# Designing a minibinder against a clostridial DUF1934 protein

The target is a DUF1934 domain-containing protein from Clostridia, and the sequence used here may be only one domain of it.

Target sequence: MKKDVLVSVLGTQRNDVGETDTIHLVTEGRMFIKPNSYYIVYNESEISGMEGTTTALKVEANRVTLNRMGRSELKQTFEEGVLNESVYVTPYGSMHMGVLPSKVQVDLGDKGGSINLEYELQFDQRKLSDNSLLITVKEEHRFSELR

The binder is a helical miniprotein of 94 residues.

Starting design: GHWRVRLNMELIMEYVSKLPLSQRVHWMVTFITANRAAEDIEEKAKKGELSEEETKKKSKKLYKDIKEDIKKVAKALGLDEDEAVRKSLTLERN

Structure prediction before any mutation:
């Protein structure tokens, strides 16, 4: 089963000198409902620096897998307390990345909800930043009422 | 002589450091991998794993692609795009 949804992505990064940046994206996407998981698919915007990139989230009760497909590619798994490593692929080559989440909170059902991730981001096994990602998904039923 | 691409990584990372934090990881990975690609072409040419013509073709394509990426960063910073490229990227025959 698939549904049209509104996807709100609020991302925050704090680097090692305390600088903080926030990105807020609101876009249309799709949610696919599976027996033990949800898939949320949406397009990235220039605000995130990833225009032309499609993001697919596989959402399980305690695990979120992010797959970004475009000019740059990344597949990253988030599990609370587990360092998961991944490969960031660019047109020029690839680099190792890692995430170590302190929070993976999934409050998502067939009608939408939220995903809250807090994690350390690593690059070549060195800490780069402390990040948060709040993804809110709302079911979208009426496409003609917003004239 | 062999064709090669040389990046001024110190200057490039200085440019990247001036971008909004949200963009820095993307551009840092992009230019680190670009520099590694330039080094790989040169290493393979020295080992005879690439012909002179293959090295020239790969180096010119790589230079063009990196030039466009430097221009994007320079534009975002309000810098002169051609000057930023000239200072940070070289296509040479050594």

The site spans several strands, including target residues Gln13, Glu19, Asp21, Tyr88, Met95 and Phe123, along with loops bearing Arg71, Tyr92 and Asp124. Binder helix 2 lies across the strands, while helix 3 meets the Arg71 and Tyr92 loops. All structures and binding effects here are computed rather than measured, and they may be mistaken. Each step mutates the running best and is compared with it.

## Helices 2 and 3 around target Tyr92

The first step changes binder Thr30 to Met and is predicted to be neutral. This helix 2 threonine rests against target Tyr92, whereas the longer methionine lies against target Thr90 and Pro91. One nonpolar contact seems to substitute for another, and the starting design remains the running best.

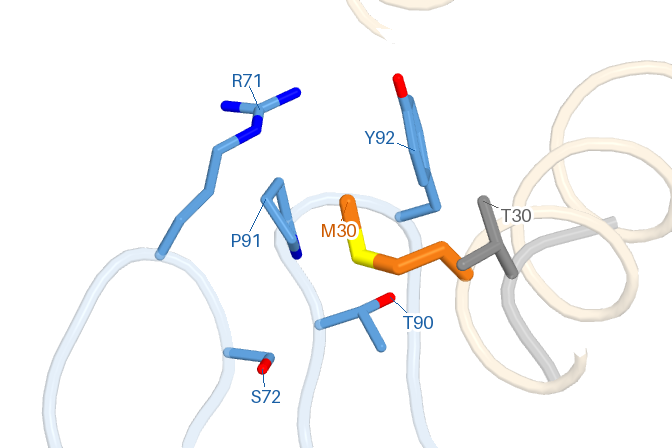
Thr30 to Met near target Thr90, Pro91 and Tyr92, with the old side chain gray, the new one orange and target residues blue. These views use one predicted model apiece and draw its polar contacts as dashes; the text counts only contacts that most of the models share.

Next come three helix 2 mutations: Leu21 to Ser, His26 to Tyr and Thr33 to His. Predicted binding is greatly reduced, and the binder can no longer be placed reliably on the target. In the running best, Leu21 touches target Gln13, Thr20 and Asp21, and His26 only grazes the surface. Thr33 hydrogen-bonds to target Thr90 and fits against the stretch from Tyr92 to Met95. Serine offers less packing surface and histidine may be too bulky for the threonine's place, but the effects cannot be separated.

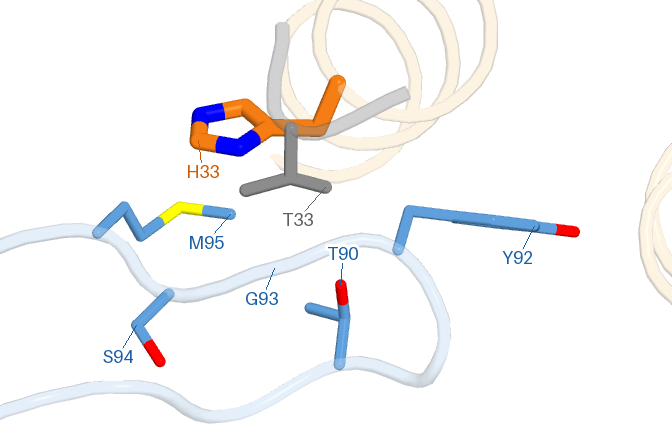
Thr33 to His, with target Thr90 and Tyr92 through Met95.

Changing binder Ala34 to Leu, Asp65 to Tyr and Asp69 to Leu together is predicted to be strongly deleterious, again leaving no reliable placement. All three original residues touch target Tyr92. Both helix 3 aspartates also hydrogen-bond with it, and Asp69 forms a salt bridge with target Arg71. Losing these carboxylates while adding bulk around the tyrosine is a plausible cause.

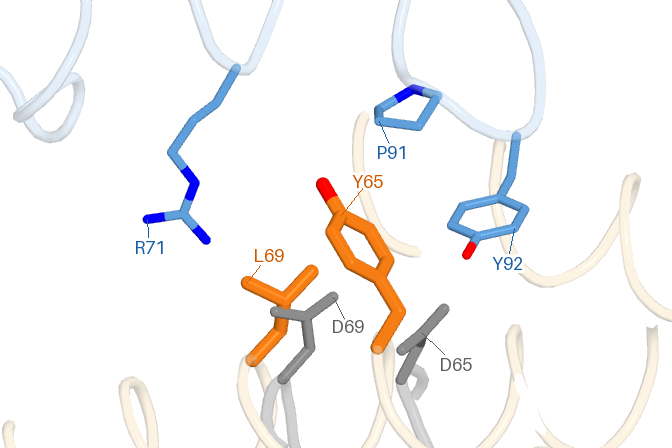
Asp65 to Tyr and Asp69 to Leu, with target Arg71, Pro91 and Tyr92.

## The middle of helix 2

With binder Met28 to Tyr, predicted binding is unchanged. The methionine lies on target Phe123 and Leu128, while the tyrosine finds no lasting partner. A new hydrogen bond from binder His26 to target Tyr88 may compensate, or the methionine's packing may matter little. Met28 stays.

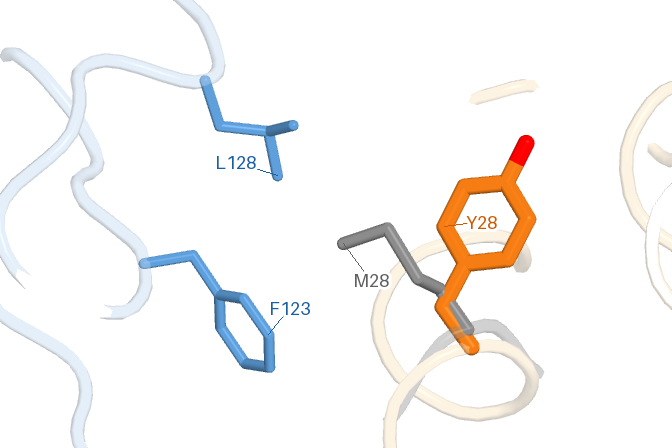
Met28 to Tyr, with target Phe123 and Leu128.

Binder Thr30 to Asp is predicted to stabilize the complex. Aspartate keeps the contact with target Tyr92 and adds a salt bridge to target Arg71. Elsewhere, binder His26 hydrogen-bonds to target Tyr88, and binder Asp69 stops packing on target Tyr92. Since methionine at position 30 makes no difference, the charge is the likely source of the gain. This design becomes the running best.

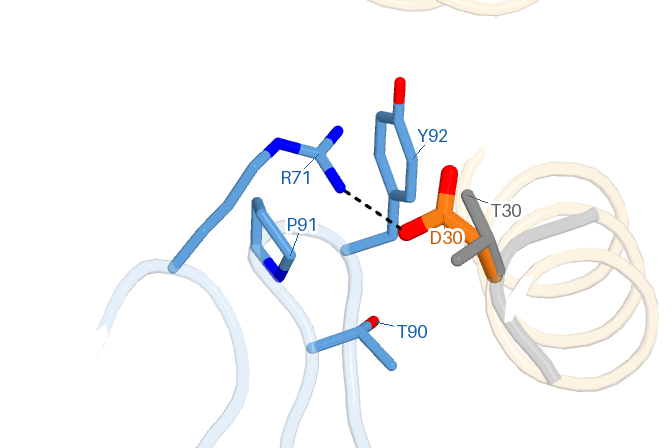
Thr30 to Asp, with target Arg71, Thr90, Pro91 and Tyr92.

The following step, binder Asp30 to Asn, is predicted to be deleterious. Asparagine has almost the same shape and still touches target Tyr92, but its uncharged amide cannot form the salt bridge with target Arg71. Binder Asp69 regains its packing on the tyrosine, evidently without making up the loss. This close comparison supports a role for the negative charge, and Asp30 is kept.

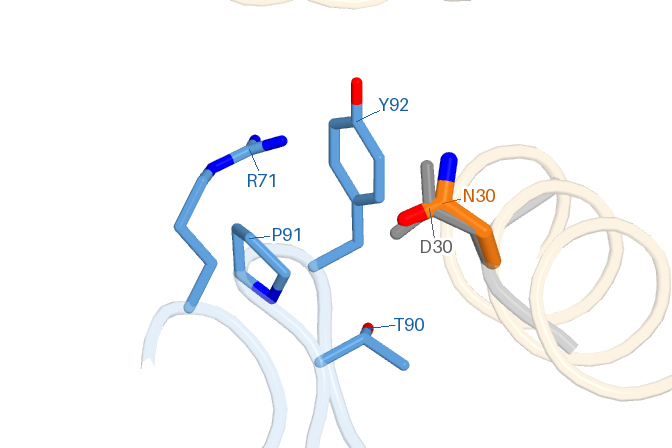
Asp30 to Asn, with target Arg71, Thr90, Pro91 and Tyr92.

## The amino-terminal end of helix 2

Binder Ser22 to Val leaves predicted binding unchanged. Serine hydrogen-bonds with target Asp21, and valine trades this for packing against target Ile23. Binder Gln23 also gains a hydrogen bond to the backbone of target Ile47. The exchanges appear to balance, and the valine is not adopted.

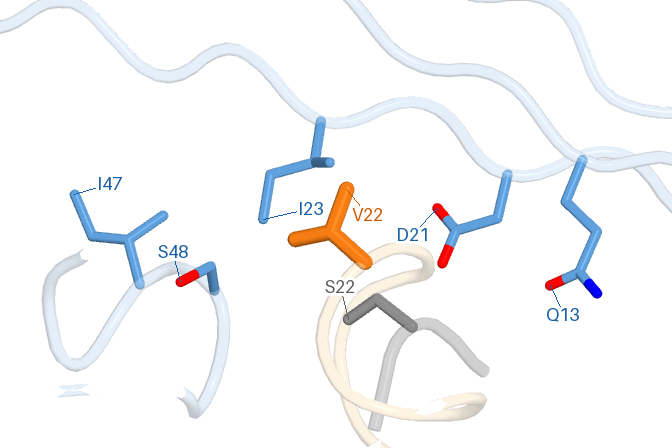
Ser22 to Val, with target Gln13, Asp21 and Ile23.

Predicted binding is reduced when binder Gln23 to Asp, His26 to Tyr and Asp30 to Gln are combined. Position 23 is only marginally in contact before and after. Tyr26 lies against target Met50 and Ser72 but lacks the histidine's hydrogen bond to target Tyr88. Gln30 hydrogen-bonds to target Ser72 and touches Thr90, giving up the salt bridge to Arg71. That loss echoes the asparagine result, though the other mutations may contribute.

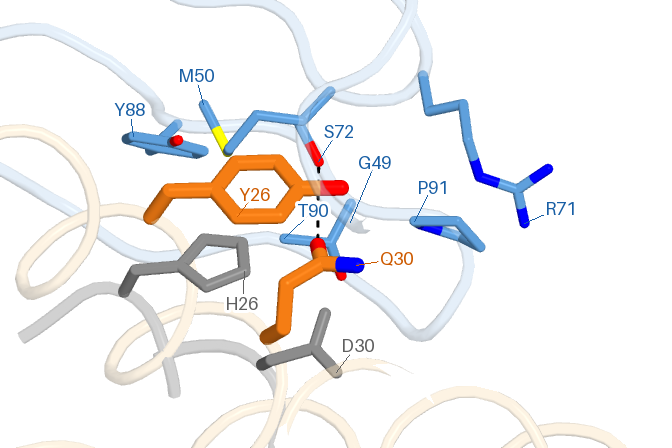
Asp30 to Gln and His26 to Tyr, with target Met50, Arg71, Ser72, Tyr88 and Thr90.

The next step makes Pro20 to Leu, Leu21 to Arg and Gln23 to Lys in the binder, and is predicted to destabilize the complex severely. Position 20, in the loop before helix 2, has little contact either way. Leu21 spreads over target Gln13, Asn15, Glu19, Thr20 and Asp21, while arginine touches only Asp21. Lys23 gains a salt bridge to target Glu46, but binder Ser22, Arg24 and His26 lose polar bonds to target Asp21, Glu19 and Tyr88, respectively. The new salt bridge apparently cannot offset this wider loosening.

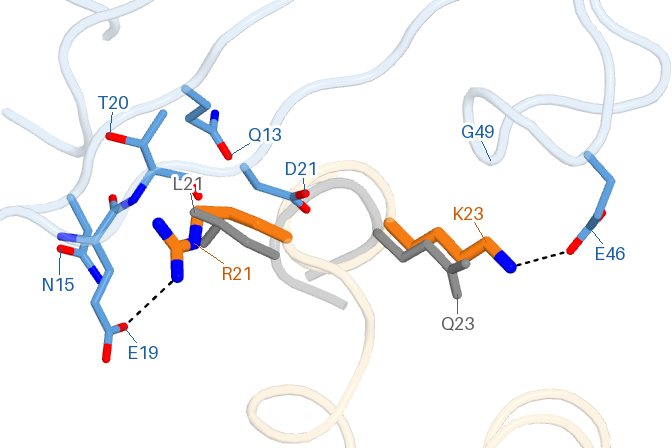
Leu21 to Arg and Gln23 to Lys, with target Gln13, Asn15, Glu19, Asp21 and Glu46.

Together, binder Met13 to Leu, Ser22 to Phe and Trp27 to Arg are predicted to be beneficial. Position 13, in helix 1, stays out of the interface. Phe22 keeps the backbone hydrogen bond to target Asp21 and lays its ring over target Gly11 to Gln13 and Asp21 to Ile23. Glycine has no side chain, which may leave room for the ring.

Unlike the unengaged tryptophan, binder Arg27 hydrogen-bonds to the backbone of target Gly49, although it sits near the positive charge of target Arg71. Binder His26 also settles against target Gly49 and Met50. No single mutation can be credited, and all three enter the running best.

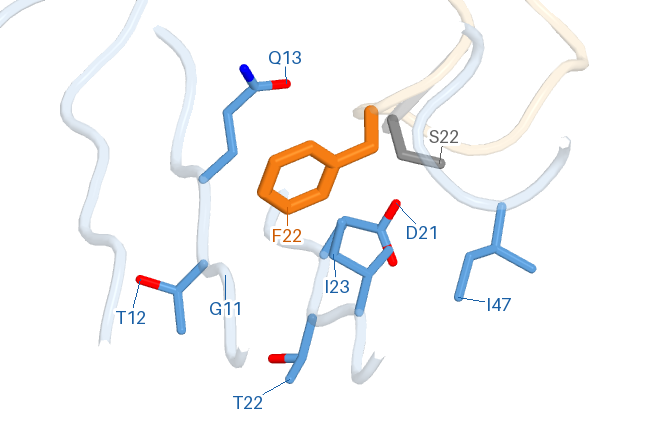
Ser22 to Phe, with target Gly11, Thr12, Gln13, Asp21, Thr22 and Ile23.

## The surface around target Arg71, Tyr88 and Tyr92

Binder Arg24 to Lys, Asp30 to Glu and Asp69 to Tyr are jointly predicted to be highly deleterious. Lys24 leaves target Glu19 for a salt bridge with Asp21 and a hydrogen bond with Gln13. Glu30 retains the negative charge but only brushes target Ser72 and Thr90. Tyr69 packs and hydrogen-bonds against target Arg71, abandoning Tyr92. Both salt bridges to Arg71 are therefore gone, a likely contributor. The glutamate suggests that a charge must also be well positioned.

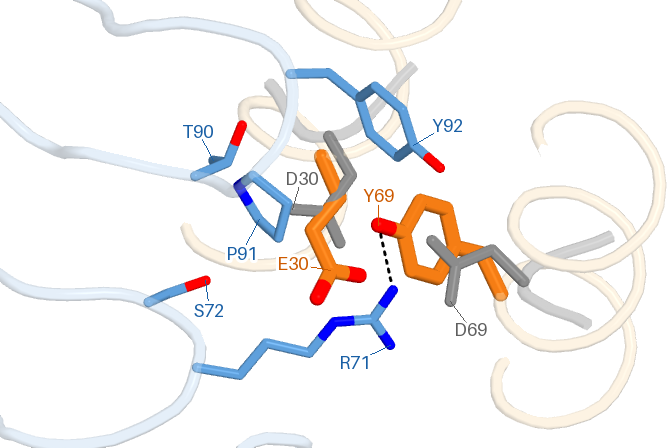
Asp69 to Tyr and Asp30 to Glu, with target Arg71, Ser72, Thr90 and Tyr92.

A step combining binder His26 to Leu, Val29 to Leu and Asp30 to Ser is predicted to destabilize the complex. Leu26 touches target Met50, Tyr88 and Met97 but cannot make the histidine's hydrogen bond to Tyr88. Leu29 adds target Met97 to the valine's contacts with Tyr88, Met95 and Phe123. Ser30 loses the salt bridge to target Arg71. Lost polar bonds, crowding at position 29, or both could be responsible.

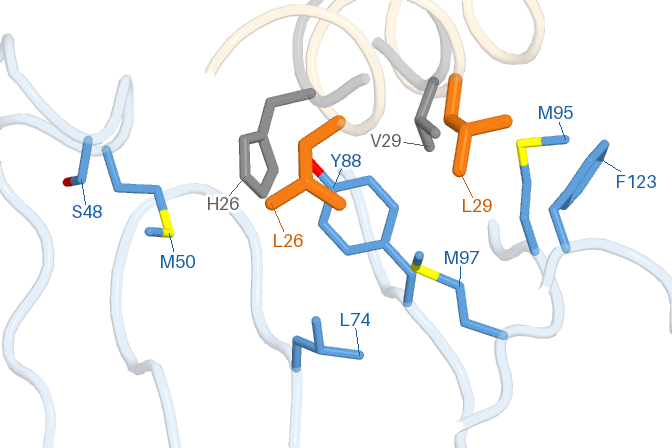
His26 to Leu and Val29 to Leu, with target Met50, Tyr88, Met95, Met97 and Phe123.

In helix 3, binder Ile66 to Phe sharply reduces predicted binding. Both residues pack on target Tyr92, but the backbone hydrogen bond with it disappears. Farther away, binder His26 and Arg27 lose their hold on target Gly49. The larger ring may crowd the tyrosine and shift the whole binder, so Ile66 remains.

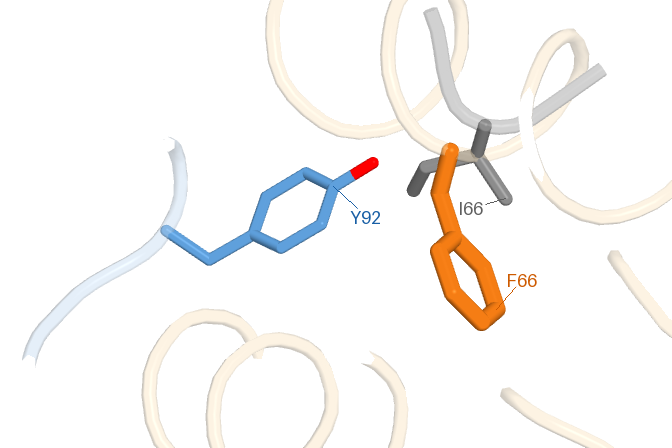
Ile66 to Phe, with target Tyr92.

## Along the binding face of helix 2

Binder Phe22 to Tyr is predicted to be deleterious. The ring still touches target Gly11 and Ile23, and the backbone bond to Asp21 survives, but packing on target Thr12, Gln13, Asp21 and Thr22 is lost. Binder His26 and Arg27 also release target Gly49. The added hydroxyl appears to keep the ring from seating as fully, and Phe22 stays.

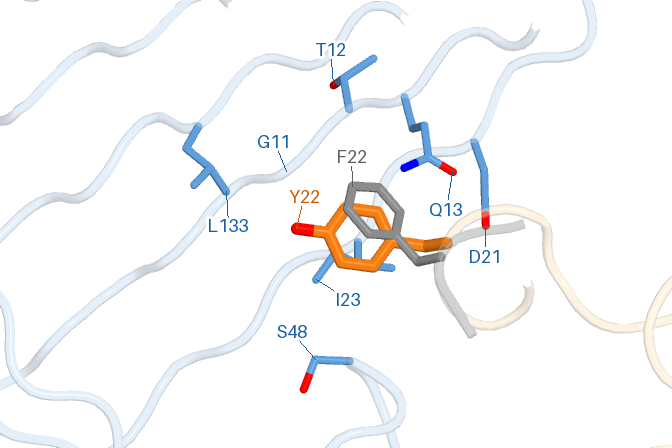
Phe22 to Tyr, with target Gly11, Thr12, Gln13, Asp21 and Ile23.

Binder Ala34 to Phe is predicted to be neutral. Either side chain touches target Tyr92. Binder Arg27 and Lys72 gain salt bridges to target Glu51 while the contacts with target Gly49 lapse, perhaps an even trade. Bulk seems tolerated here, which points toward the aspartate replacements as the trouble in the earlier step containing Leu34. The alanine is retained.

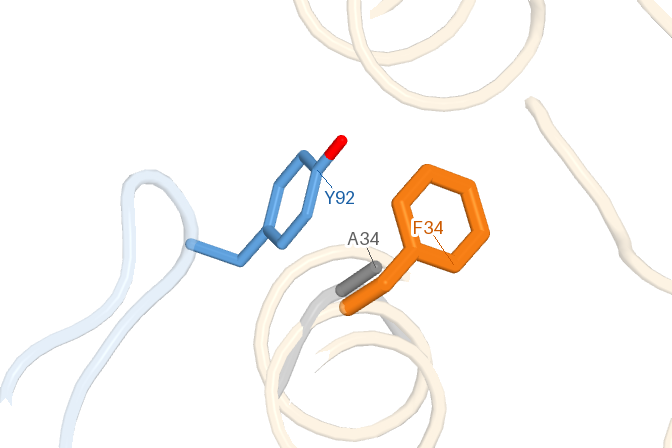
Ala34 to Phe, with target Tyr92.

Predicted binding is improved by binder Val29 to Ala. Alanine still touches target Tyr88 and Phe123 but gives up Met95, while binder Val25 gains contact with target Met97. The smaller residue may let the helix settle more comfortably, and alanine also favors a helical backbone more than valine does. This fits the earlier leucine result without proving its cause. Ala29 joins the running best.

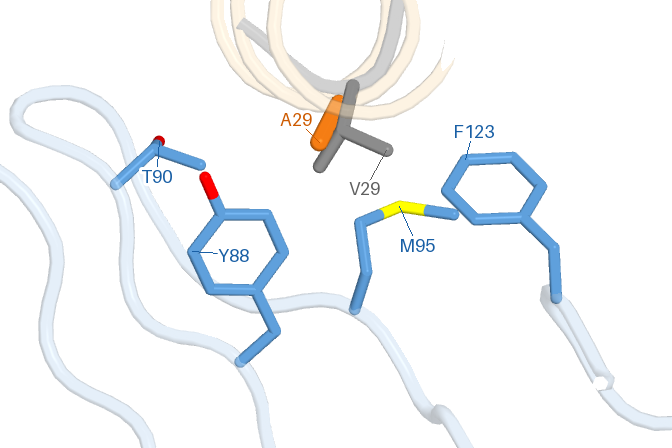
Val29 to Ala, with target Tyr88, Thr90, Met95 and Phe123.

Binder Asp30 to Arg is predicted to destabilize the complex greatly. The arginine packs on target Thr90, Pro91 and Tyr92, but puts a positive charge beside target Arg71 in place of a salt bridge. Binder His26 and Arg27 also lose contacts with target Ser48 and Gly49. Repulsion probably explains why this reversal costs more than the change to asparagine.

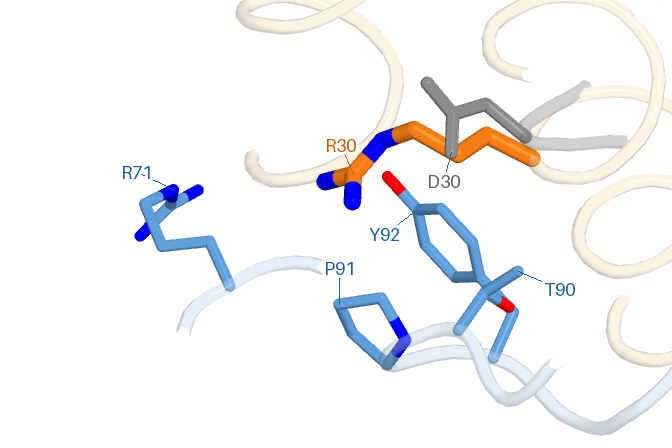
Asp30 to Arg, with target Arg71, Thr90, Pro91 and Tyr92.

For binder Ala37 to Phe, predicted binding is unchanged. Both side chains merely skim target Tyr92, so the ring seems to add little at this edge of the interface. Ala37 stays.

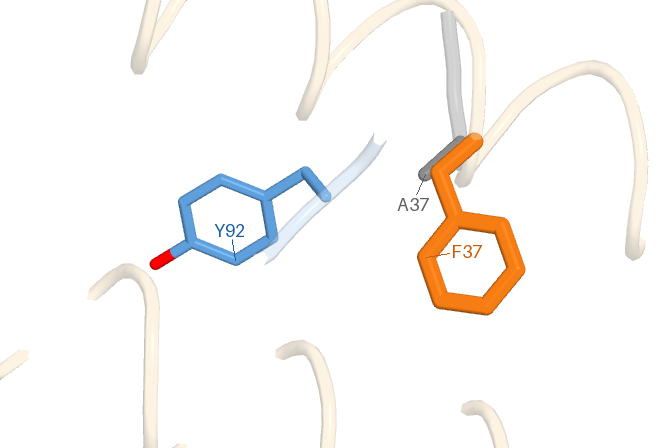
Ala37 to Phe, with target Tyr92.

## The whole interface

The best design overall carries Met13 to Leu, Ser22 to Phe, Trp27 to Arg, Val29 to Ala and Thr30 to Asp. Its predicted binding is greatly improved over the start, and its interface is modelled with confidence.

Final design: GHWRVRLNMELILEYVSKLPLFQRVHRMADFITANRAAEDIEEKAKKGELSEEETKKKSKKLYKDIKEDIKKVAKALGLDEDEAVRKSLTLERN

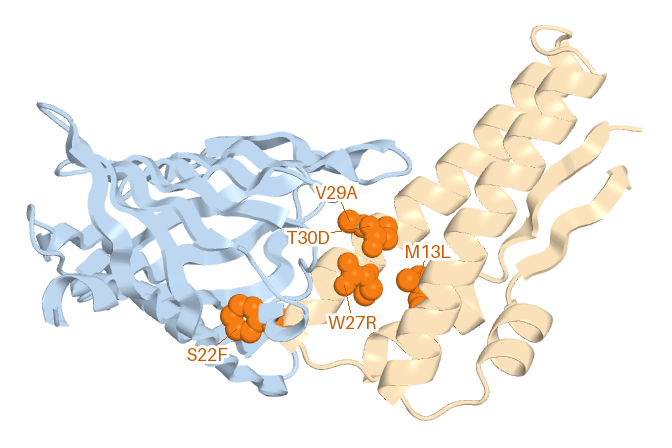
The final complex, with the target pale blue, the binder pale orange and side chains that differ from the start as orange spheres.

The predictions favor a short acidic side chain at binder position 30, facing target Arg71, and a small one at position 29, over target Tyr88 and Phe123. At position 22, over the target strands bearing Gly11 and Ile23, they prefer phenylalanine to tyrosine. Beside target Tyr92, they prefer isoleucine to phenylalanine at position 66.

Other binder residues appear worth keeping, although they are changed only in combinations. Leu21 supplies broad packing, His26 and Thr33 hydrogen-bond to target Tyr88 and Thr90, and Asp65 and Asp69 engage target Tyr92. Arg24 pairs with target Glu19, and Asp69 with target Arg71.

The predictions argue against removing or reversing the charge at binder position 30, and against crowding position 66. Aromatic rings at positions 28, 34 and 37 bring no predicted gain, so this target seems to reward well-placed charge and close fit more than added bulk.